Client: The target is a secretion system C-terminal sorting domain-containing protein from Flavobacteriaceae.

Target sequence: MLVLNALQDDNLEFTISPNPASTKLNIRLPKGLQNAQVSIFDVLGKKVYSQELNSLTASIDVSKWNSGVYLVKVSTDNFKQTRRFVKQ

Starting minibinder: SYAENTSPAYRRRLLRAMRKAIRYYRRKVRRGEPLNPKEVDTALELFEIFAKETGKMGLYEELYRIVNQ

This is the structural model for those sequences.
Amino acid sequence: MLVLNALQDDNLEFTISPNPASTKLNIRLPKGLQNAQVSIFDVLGKKVYSQELNSLTASIDVSKWNSGVYLVKVSTDNFKQTRRFVKQ
Amino acid sequence: SYAENTSPAYRRRLLRAMRKAIRYYRRKVRRGEPLNPKEVDTALELFEIFAKETGKMGLYEELYRIVNQ
């Protein structure tokens, strides 16, 4: 399917970049999401970030976070996905 | 880019983080300190994902035993 959905975001997954990261974690949500809750947890299950996003992108300052691995959760009433994130 | 996510260095960081978490929870349980149910549920979810990725399901099983004692 090379060009059938050129005007539609057919990727229903959110992305994070860079990964690994040292200073910034950029999150891009699928087009059409509204009121998405972004929560990020450390390996102990502790929440280190929580924000409801009003846009499809966010840039999070992670420069002071401990090096390690985190779980990024994005949820709405009808969208729930997770990604792993590596802080260097 | 996820290029570094499959590297040996990434795998070592992941396993180190998981073992550190096991020590944290073992200490809390040994001291009789209360566990936060939401944090425990999330830690187990994270461990299941990471243990499958690394082939180290024993780490997930160990955390499960500790927090369900």
């Amino acid at each position: 399917m090379l060009v059938l959905n050129a005007l539609q975001d057919d990727n229903l997954e959110f992305t994070i970049s860079p990964n690994p990261a040292s200073t910034k974690l950029n999150i891009r949500l699928p087009k059409g999401l509204q009121n998405a809750q972004v929560s990020i947890f450390d390996v102990l299950g502790k929440k280190v970030y929580s924000q409801e996003l009003n846009s499809l992108t966010a840039s999070i300052d992670v420069s002071k976070w401990n090096s390690g691995v985190y779980l990024v959760k994005v949820s709405t009433d009808n969208f729930k996905q997770t990604r792993r994130f590596v802080k260097q | 880019s996820y290029a570094e996510n499959t590297s040996p260095a990434y795998r070592r960081r992941l396993l180190r983080a998981m073992r550190k978490a096991i020590r944290y929870y073992r200490r809390k349980v040994r001291r009789g300190e209360p566990l936060n149910p939401k944090e425990v549920d999330t830690a187990l979810e994270l461990f299941e994902i990471f243990a499958k990725e690394t082939g180290k399901m024993g780490l997930y099983e160990e955390l499960y035993r500790i927090v369900n004692q």

Consultant: Every structure and binding outcome here comes from prediction, not measurement.

Client: Describe the change in predicted affinity from the binder substitutions Ala21Met, Tyr24Asp and Phe50Val.

Consultant: Originally, Ala21 rests on target Val43, Tyr24 meets target Leu44 and hydrogen-bonds to Lys46, and Phe50 covers target Val69 and Arg84. Predicted affinity falls sharply, and no reliable bound arrangement emerges. Crowding at position 21 and the loss of two aromatic rings could each contribute.

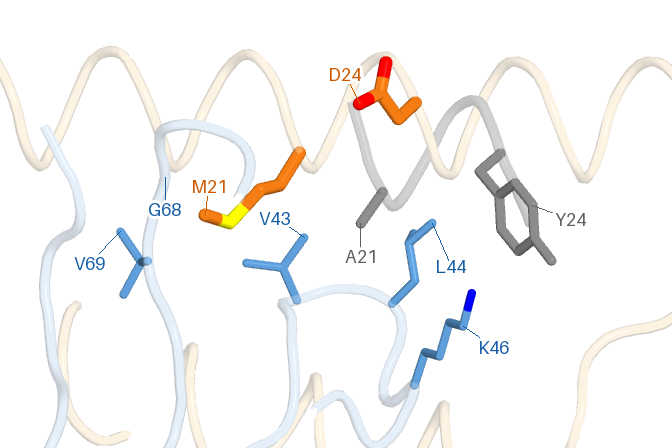
Ala21Met and Tyr24Asp near target Val43, Leu44 and Lys46, with old side chains gray, new ones orange and target residues blue. In every panel, a dashed line is a polar contact in that particular model; some don't hold up in repeat predictions, and the text doesn't count them.

Client: Do Asn5Tyr, Arg13Tyr and Tyr24Leu give the target a stronger partner than the best design so far?

Consultant: Binder Asn5 and Arg13 only graze the target, while Tyr24 engages its Leu44 and Lys46. The prediction is an equivalent partner, so the starting design stays. Tyr5 reaches target Arg84, and Tyr13 lies against target Gly68, Val69 and Val86, hydrogen-bonding to the glycine's backbone. Leu24 keeps the Leu44 contact, but target Lys46 loses both that hydrogen bond from position 24 and its salt bridge to binder Glu39. Gains and losses may cancel.

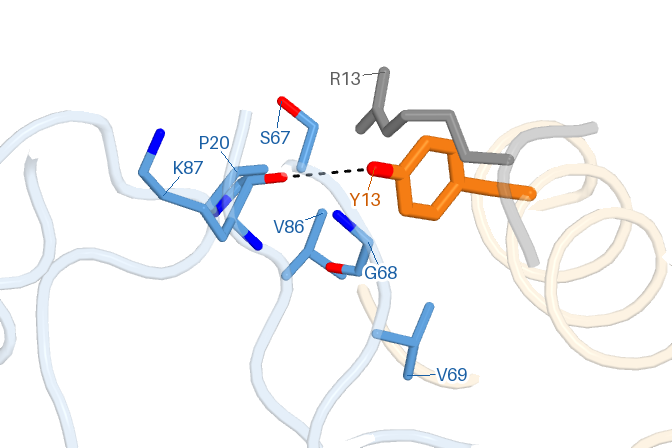
Arg13Tyr beside target Gly68, Val69 and Val86.

Client: What does Glu45Gln do to the binder's affinity?

Consultant: Glu45, on helix 2, forms a salt bridge with target Lys73. Predicted affinity holds steady. The neutral glutamine makes no lasting target contact, which suggests that this charge pair contributes little.

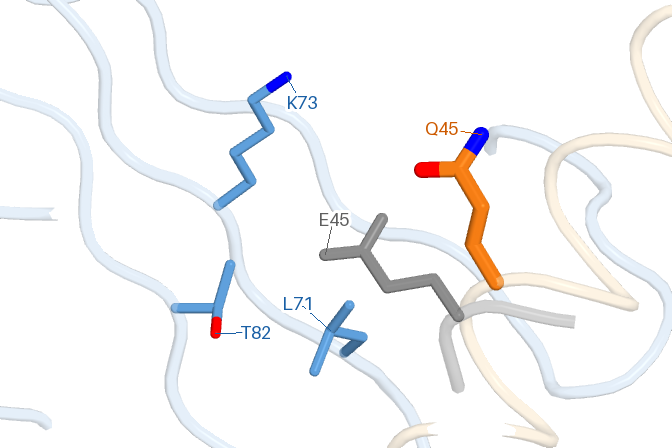
Glu45Gln with target Leu71, Lys73 and Thr82.

Client: Does Ala43Lys reduce the binder's affinity?

Consultant: Ala43, on helix 2, sits against target Leu44. Yes, predicted affinity drops steeply, and the binder cannot be placed with confidence. A long, charged side chain probably has no room against this hydrophobic target loop.

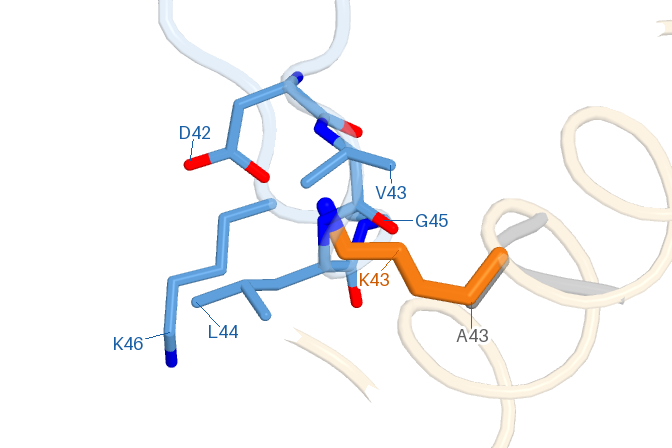
Ala43Lys laid onto the earlier design's pose, near target Val43, Leu44 and Gly45.

Client: Briefly: Ala17Val and binding?

Consultant: Ala17, on the binder's helix 1, touches target Val43. No real effect is predicted. Valine keeps that contact, although binder Tyr10 loses its hydrogen bond to target Arg84. A slightly larger nonpolar group seems to fit without adding anything.

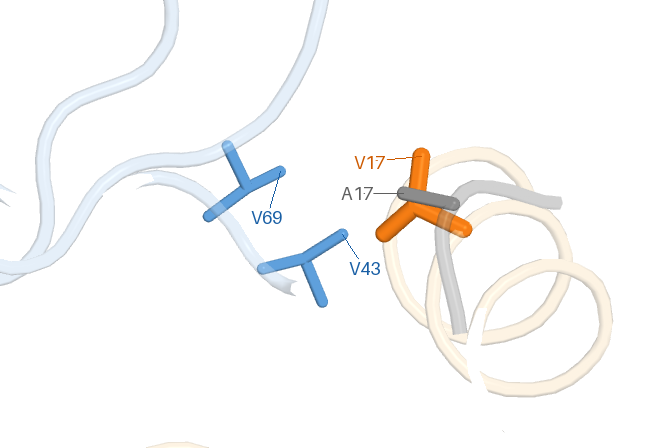
Ala17Val beside target Val43 and Val69.

Client: Describe the change in predicted affinity from Asn5Gln.

Consultant: Asn5, in the binder's opening loop, skims target Asn19, Arg84 and Val86. Predicted affinity holds steady. The longer glutamine hydrogen-bonds to Arg84, but such a bond may do little more than replace one with water.

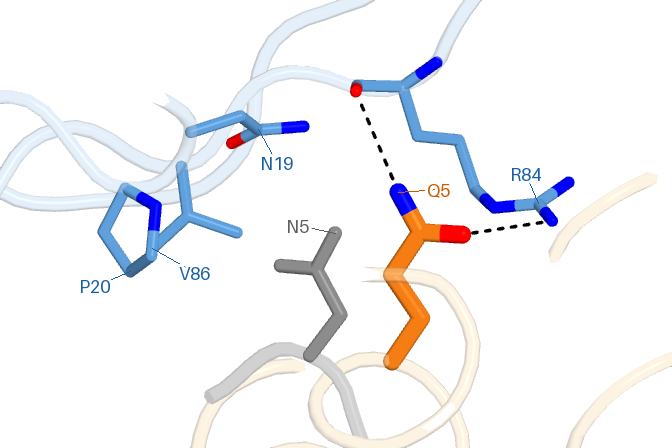
Asn5Gln with target Asn19, Pro20, Arg84 and Val86.

Client: Do Ser1Thr, Glu4Phe and Ala43Trp make the binder a stronger partner?

Consultant: Ser1 brushes target Asn19, Glu4 leans on target Pro20, and Ala43 meets target Leu44. No, a far weaker one is predicted, with no dependable picture of the complex. Tryptophan at position 43 is a plausible cause, given the lysine result, though the loop substitutions could contribute.

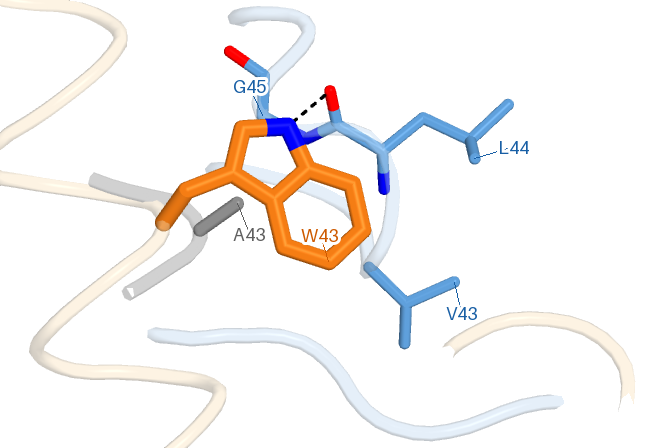
Ala43Trp beside target Val43, Leu44 and Gly45.

Client: What does Ser1Arg do to affinity?

Consultant: Ser1, at the binder's tip, has only a glancing contact with target Asn19. Nothing meaningful changes in predicted affinity. Arginine finds no steady partner, so this position probably lies outside the working interface.

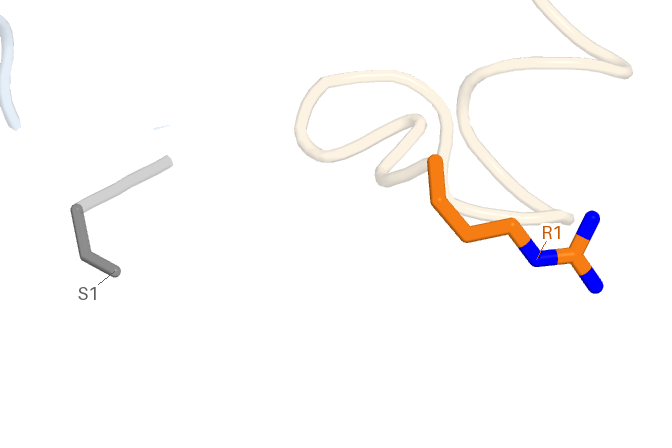
Ser1Arg, with the old binder laid onto the new pose and no target residue close enough to draw.

Client: Do Ala21Leu, Leu46Phe and Glu53Arg reduce the binder's affinity?

Consultant: Ala21 and Leu46 share target Val43, Leu46 also contacts target Leu71, and Glu53 forms a salt bridge with target Arg84. Yes, predicted affinity decreases greatly, leaving no trustworthy contacts to inspect. The larger hydrophobic groups may overfill the space around Val43, and the new arginine may repel Arg84, but these effects cannot be separated.

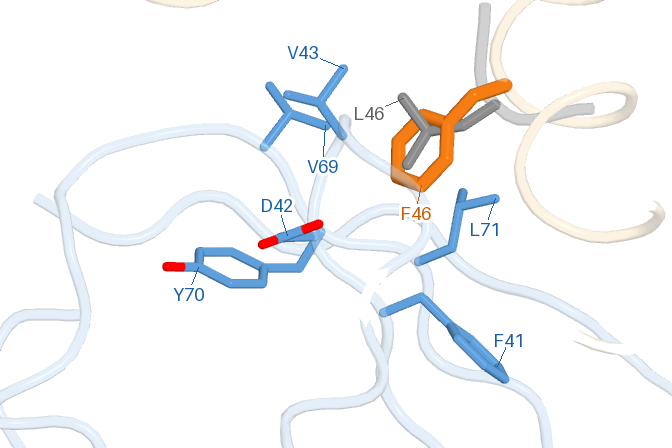
Leu46Phe among target Phe41, Val43, Val69 and Leu71.

Client: Briefly: Ser1His, Tyr24Glu and Leu46Asn, and binding?

Consultant: Binder Ser1 is peripheral, Tyr24 engages target Leu44 and Lys46, and Leu46 spans target Val43 and Leu71. The set impairs predicted binding. His1 makes no stable contact, Glu24 hardly reaches Leu44, and binder Glu39 loses its salt bridge to Lys46. Asn46 retains Leu71 and hydrogen-bonds to target Lys73, but gives up Val43. Although binder Ala17 gains target Val69, the polar replacements likely leave the hydrophobic loop less well covered.

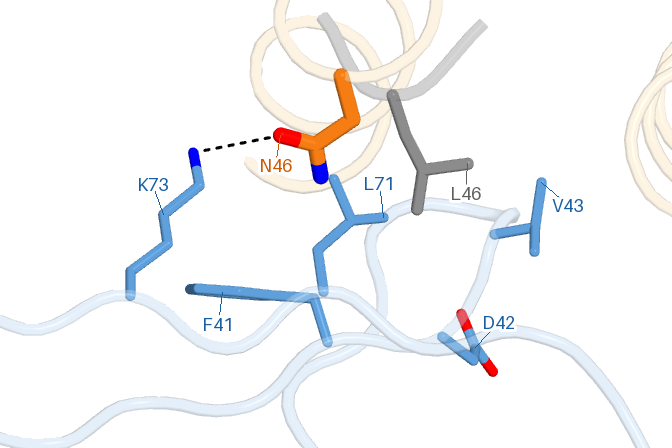
Leu46Asn with target Val43, Leu71 and Lys73.

Client: Describe the change in predicted affinity from Arg13Ser, Ala21Asn and Tyr24Asp.

Consultant: Along the binder's helix 1, Arg13 grazes target Pro20 and Val86, Ala21 touches target Val43, and Tyr24 meets target Leu44 and Lys46. Predicted affinity falls a long way, and the binder's placement becomes uncertain. Putting polar groups against Val43 and Leu44 probably strips them of water with little in return.

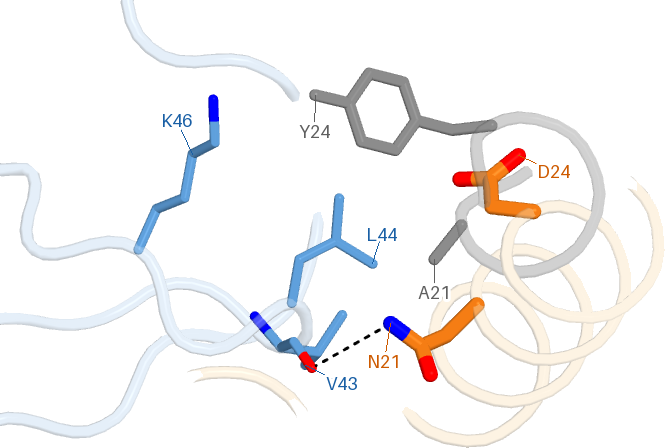
Ala21Asn and Tyr24Asp near target Val43, Leu44 and Lys46.

Client: Do Ala17Lys, Ala43Ile and Ile49Val give the target a stronger partner?

Consultant: The two binder alanines contact target Val43 and Leu44 respectively, while Ile49 just reaches target Leu71. No, a much weaker partner is expected, without a convincing bound structure. Enlarging both alanines may push the helices off the target loop, though no single substitution can be blamed.

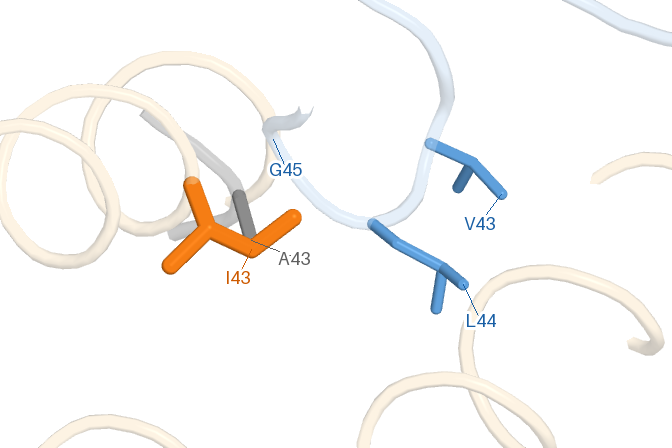
Ala43Ile beside target Val43, Leu44 and Gly45.

Client: What do Tyr10Arg, Ala43Tyr and Glu53Thr do to the binder's affinity?

Consultant: Tyr10 lies against target Val86 and Arg84, hydrogen-bonding to the latter. Glu53 pairs with the same arginine, and Ala43 touches target Leu44. The substitutions lower predicted affinity severely, and no reliable complex results. Every design with a larger residue at binder position 43 has fared this way, although a positive charge near Arg84 could also hurt.

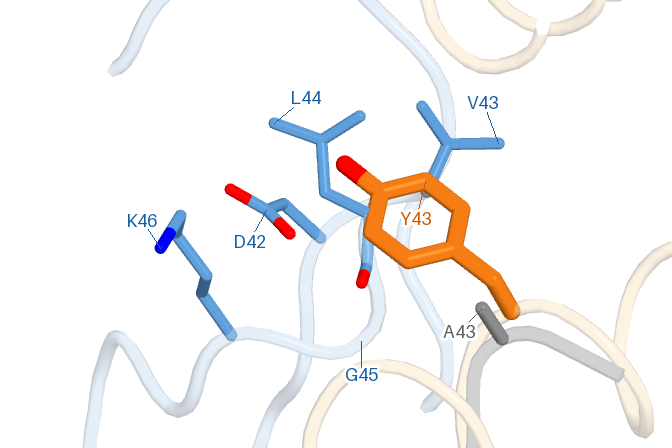
Ala43Tyr laid onto the earlier design's pose, near target Val43, Leu44 and Gly45.

Client: Does Tyr10Trp reduce the binder's affinity?

Consultant: Tyr10, on helix 1, has that hydrogen bond and its contacts with target Arg84 and Val86. No, predicted affinity seems steady. Tryptophan keeps only the packing against Arg84, and binder Ala43 slips off target Leu44. The broader ring may make up for what is lost.

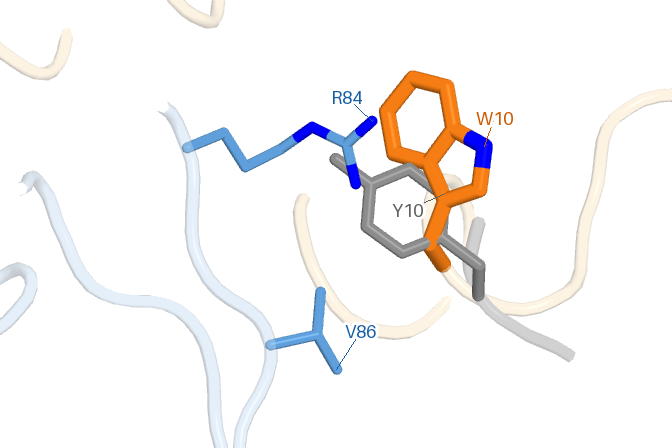
Tyr10Trp with target Arg84 and Val86.

Client: Briefly: Glu53Trp and binding?

Consultant: Glu53, on the binder's helix 2, rests against target Arg84 and pairs with its charge. No effect is predicted. Tryptophan still lies against Arg84, binder Ile49 gains target Leu71, and binder Tyr10 loses its hydrogen bond. The salt bridge appears dispensable.

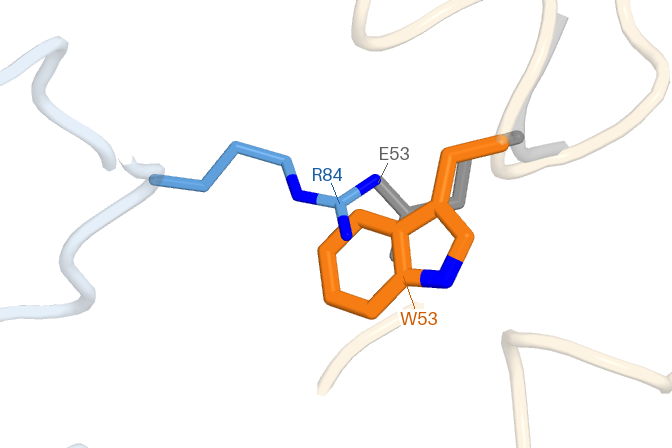
Glu53Trp beside target Arg84.

Client: Describe the change in predicted affinity from Glu53Ala.

Consultant: This replaces the same salt-bridging partner of target Arg84. Predicted affinity rises, making this the best design so far, and Glu53Ala is carried forward. Alanine scarcely touches Arg84, but binder Leu14, Ala17 and Ile49 gain contacts with target Arg84, Val69 and Leu71 respectively, while binder Ala43 loses target Leu44. A small side chain may let the helices settle in a way that glutamate and tryptophan do not.

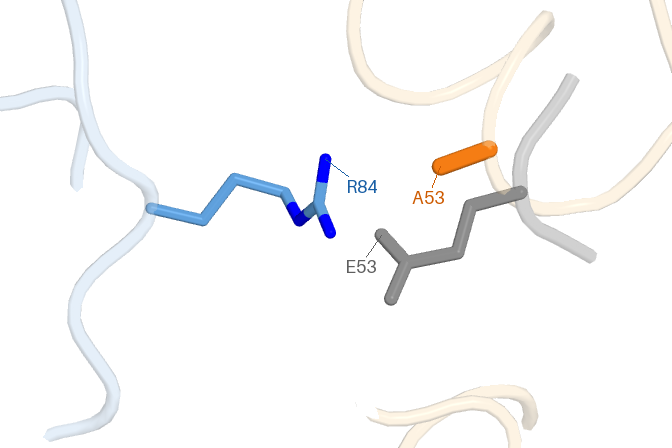
Glu53Ala beside target Arg84.

Client: Do Met18Ile, Ile49Leu and Phe50Arg make a stronger partner than that design?

Consultant: There, binder Met18 brushes target Val43, Ile49 contacts target Leu71 and Thr82, and Phe50 covers target Val69 and Arg84. No, the predicted partner is far weaker and has no well-defined placement, so the set is dropped. Arginine at position 50 would put positive charge beside a hydrophobic valine and another arginine, a likely cause though not an isolated one.

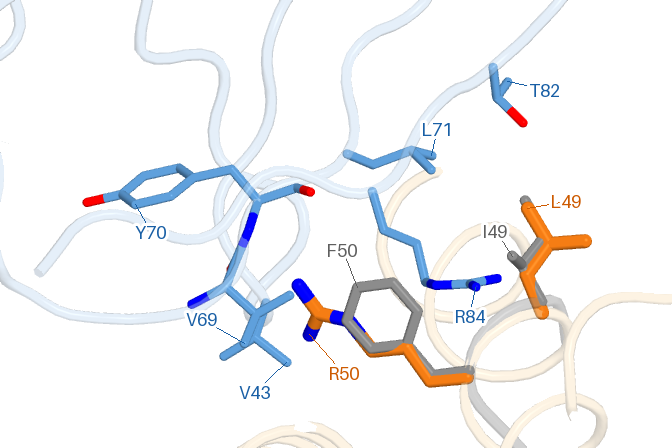
Phe50Arg and Ile49Leu laid onto the earlier design's pose, near target Val69, Leu71, Thr82 and Arg84.

Client: What do Thr6Leu, Phe47Val and Phe50Leu do to the binder's affinity?

Consultant: Thr6, in the loop, has no steady target contact. On helix 2, Phe47 skims target Val43, and Phe50 sits on target Val69 and Arg84. The substitutions raise predicted affinity, and all three are kept. Leu6 grazes Arg84, Val47 still skims Val43, and Leu50 retains both partners. Binder Tyr10, Ala43 and Glu45 gain packing against target Pro20, Leu44 and Leu71 respectively, while binder Tyr10, Arg13 and Ile49 lose it against target Arg84, Val86 and Leu71. Smaller hydrophobic groups may seat helix 2 better, but the credit belongs to the set.

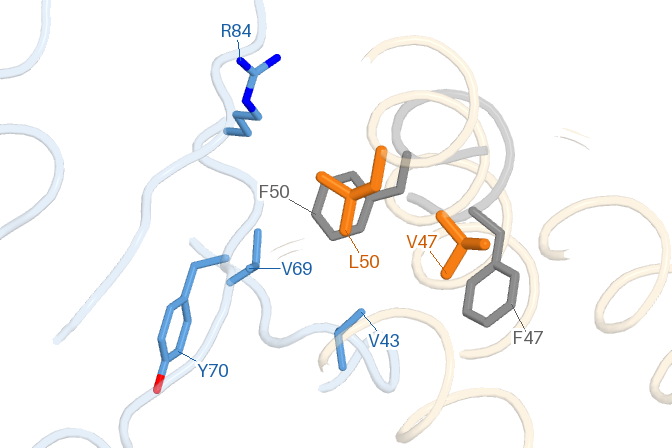
Phe50Leu and Phe47Val with target Val43, Val69 and Arg84.

Client: Which design is best overall?

Consultant: The one carrying Thr6Leu, Phe47Val, Phe50Leu and Glu53Ala. It is predicted to bind far better than the start, with a confidently modelled interface.

Its sequence: SYAENLSPAYRRRLLRAMRKAIRYYRRKVRRGEPLNPKEVDTALELVEILAKATGKMGLYEELYRIVNQ

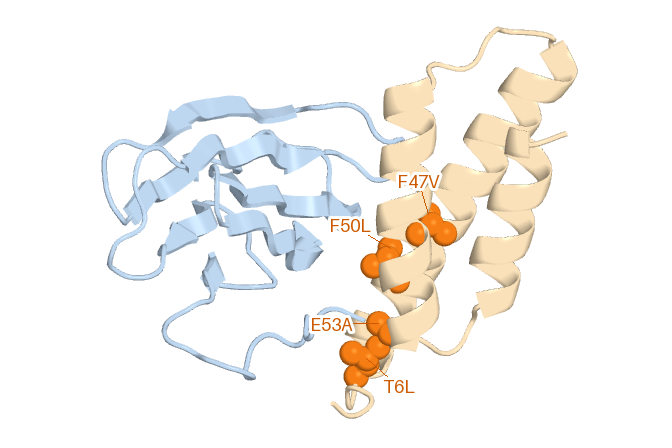
The whole final complex, with the target pale blue, the binder pale orange and side chains that differ from the start as orange spheres.

Client: What does this target want from a binder?

Consultant: The predictions favor a close, nonpolar fit around the target's loop residues Val43 and Leu44 and its strand residues Val69 and Leu71. The binder supplies small side chains at Ala17, Ala21 and Ala43, with valine tolerated at 17, and leucines at 14, 46 and 50. Its Tyr24 and Tyr25 cover target Leu44, with Tyr25 hydrogen-bonding to that residue's backbone, and its Thr42 meets target Phe41 and Gly45.

Around this core, binder Tyr10 and Glu4 engage target Arg84, while binder Glu39 and Glu45 pair with target Lys46 and Lys73. Individual polar contacts seem to matter less than fit: the Glu45 bridge can go, and alanine is favored over a salt bridge at binder position 53.

The clearest thing to avoid is a large or charged residue at binder position 43. On the weaker evidence of combined substitutions, the predictions also disfavor larger residues at 21, acidic ones at 24, aromatic or polar replacements at 46, and positive charge facing target Arg84.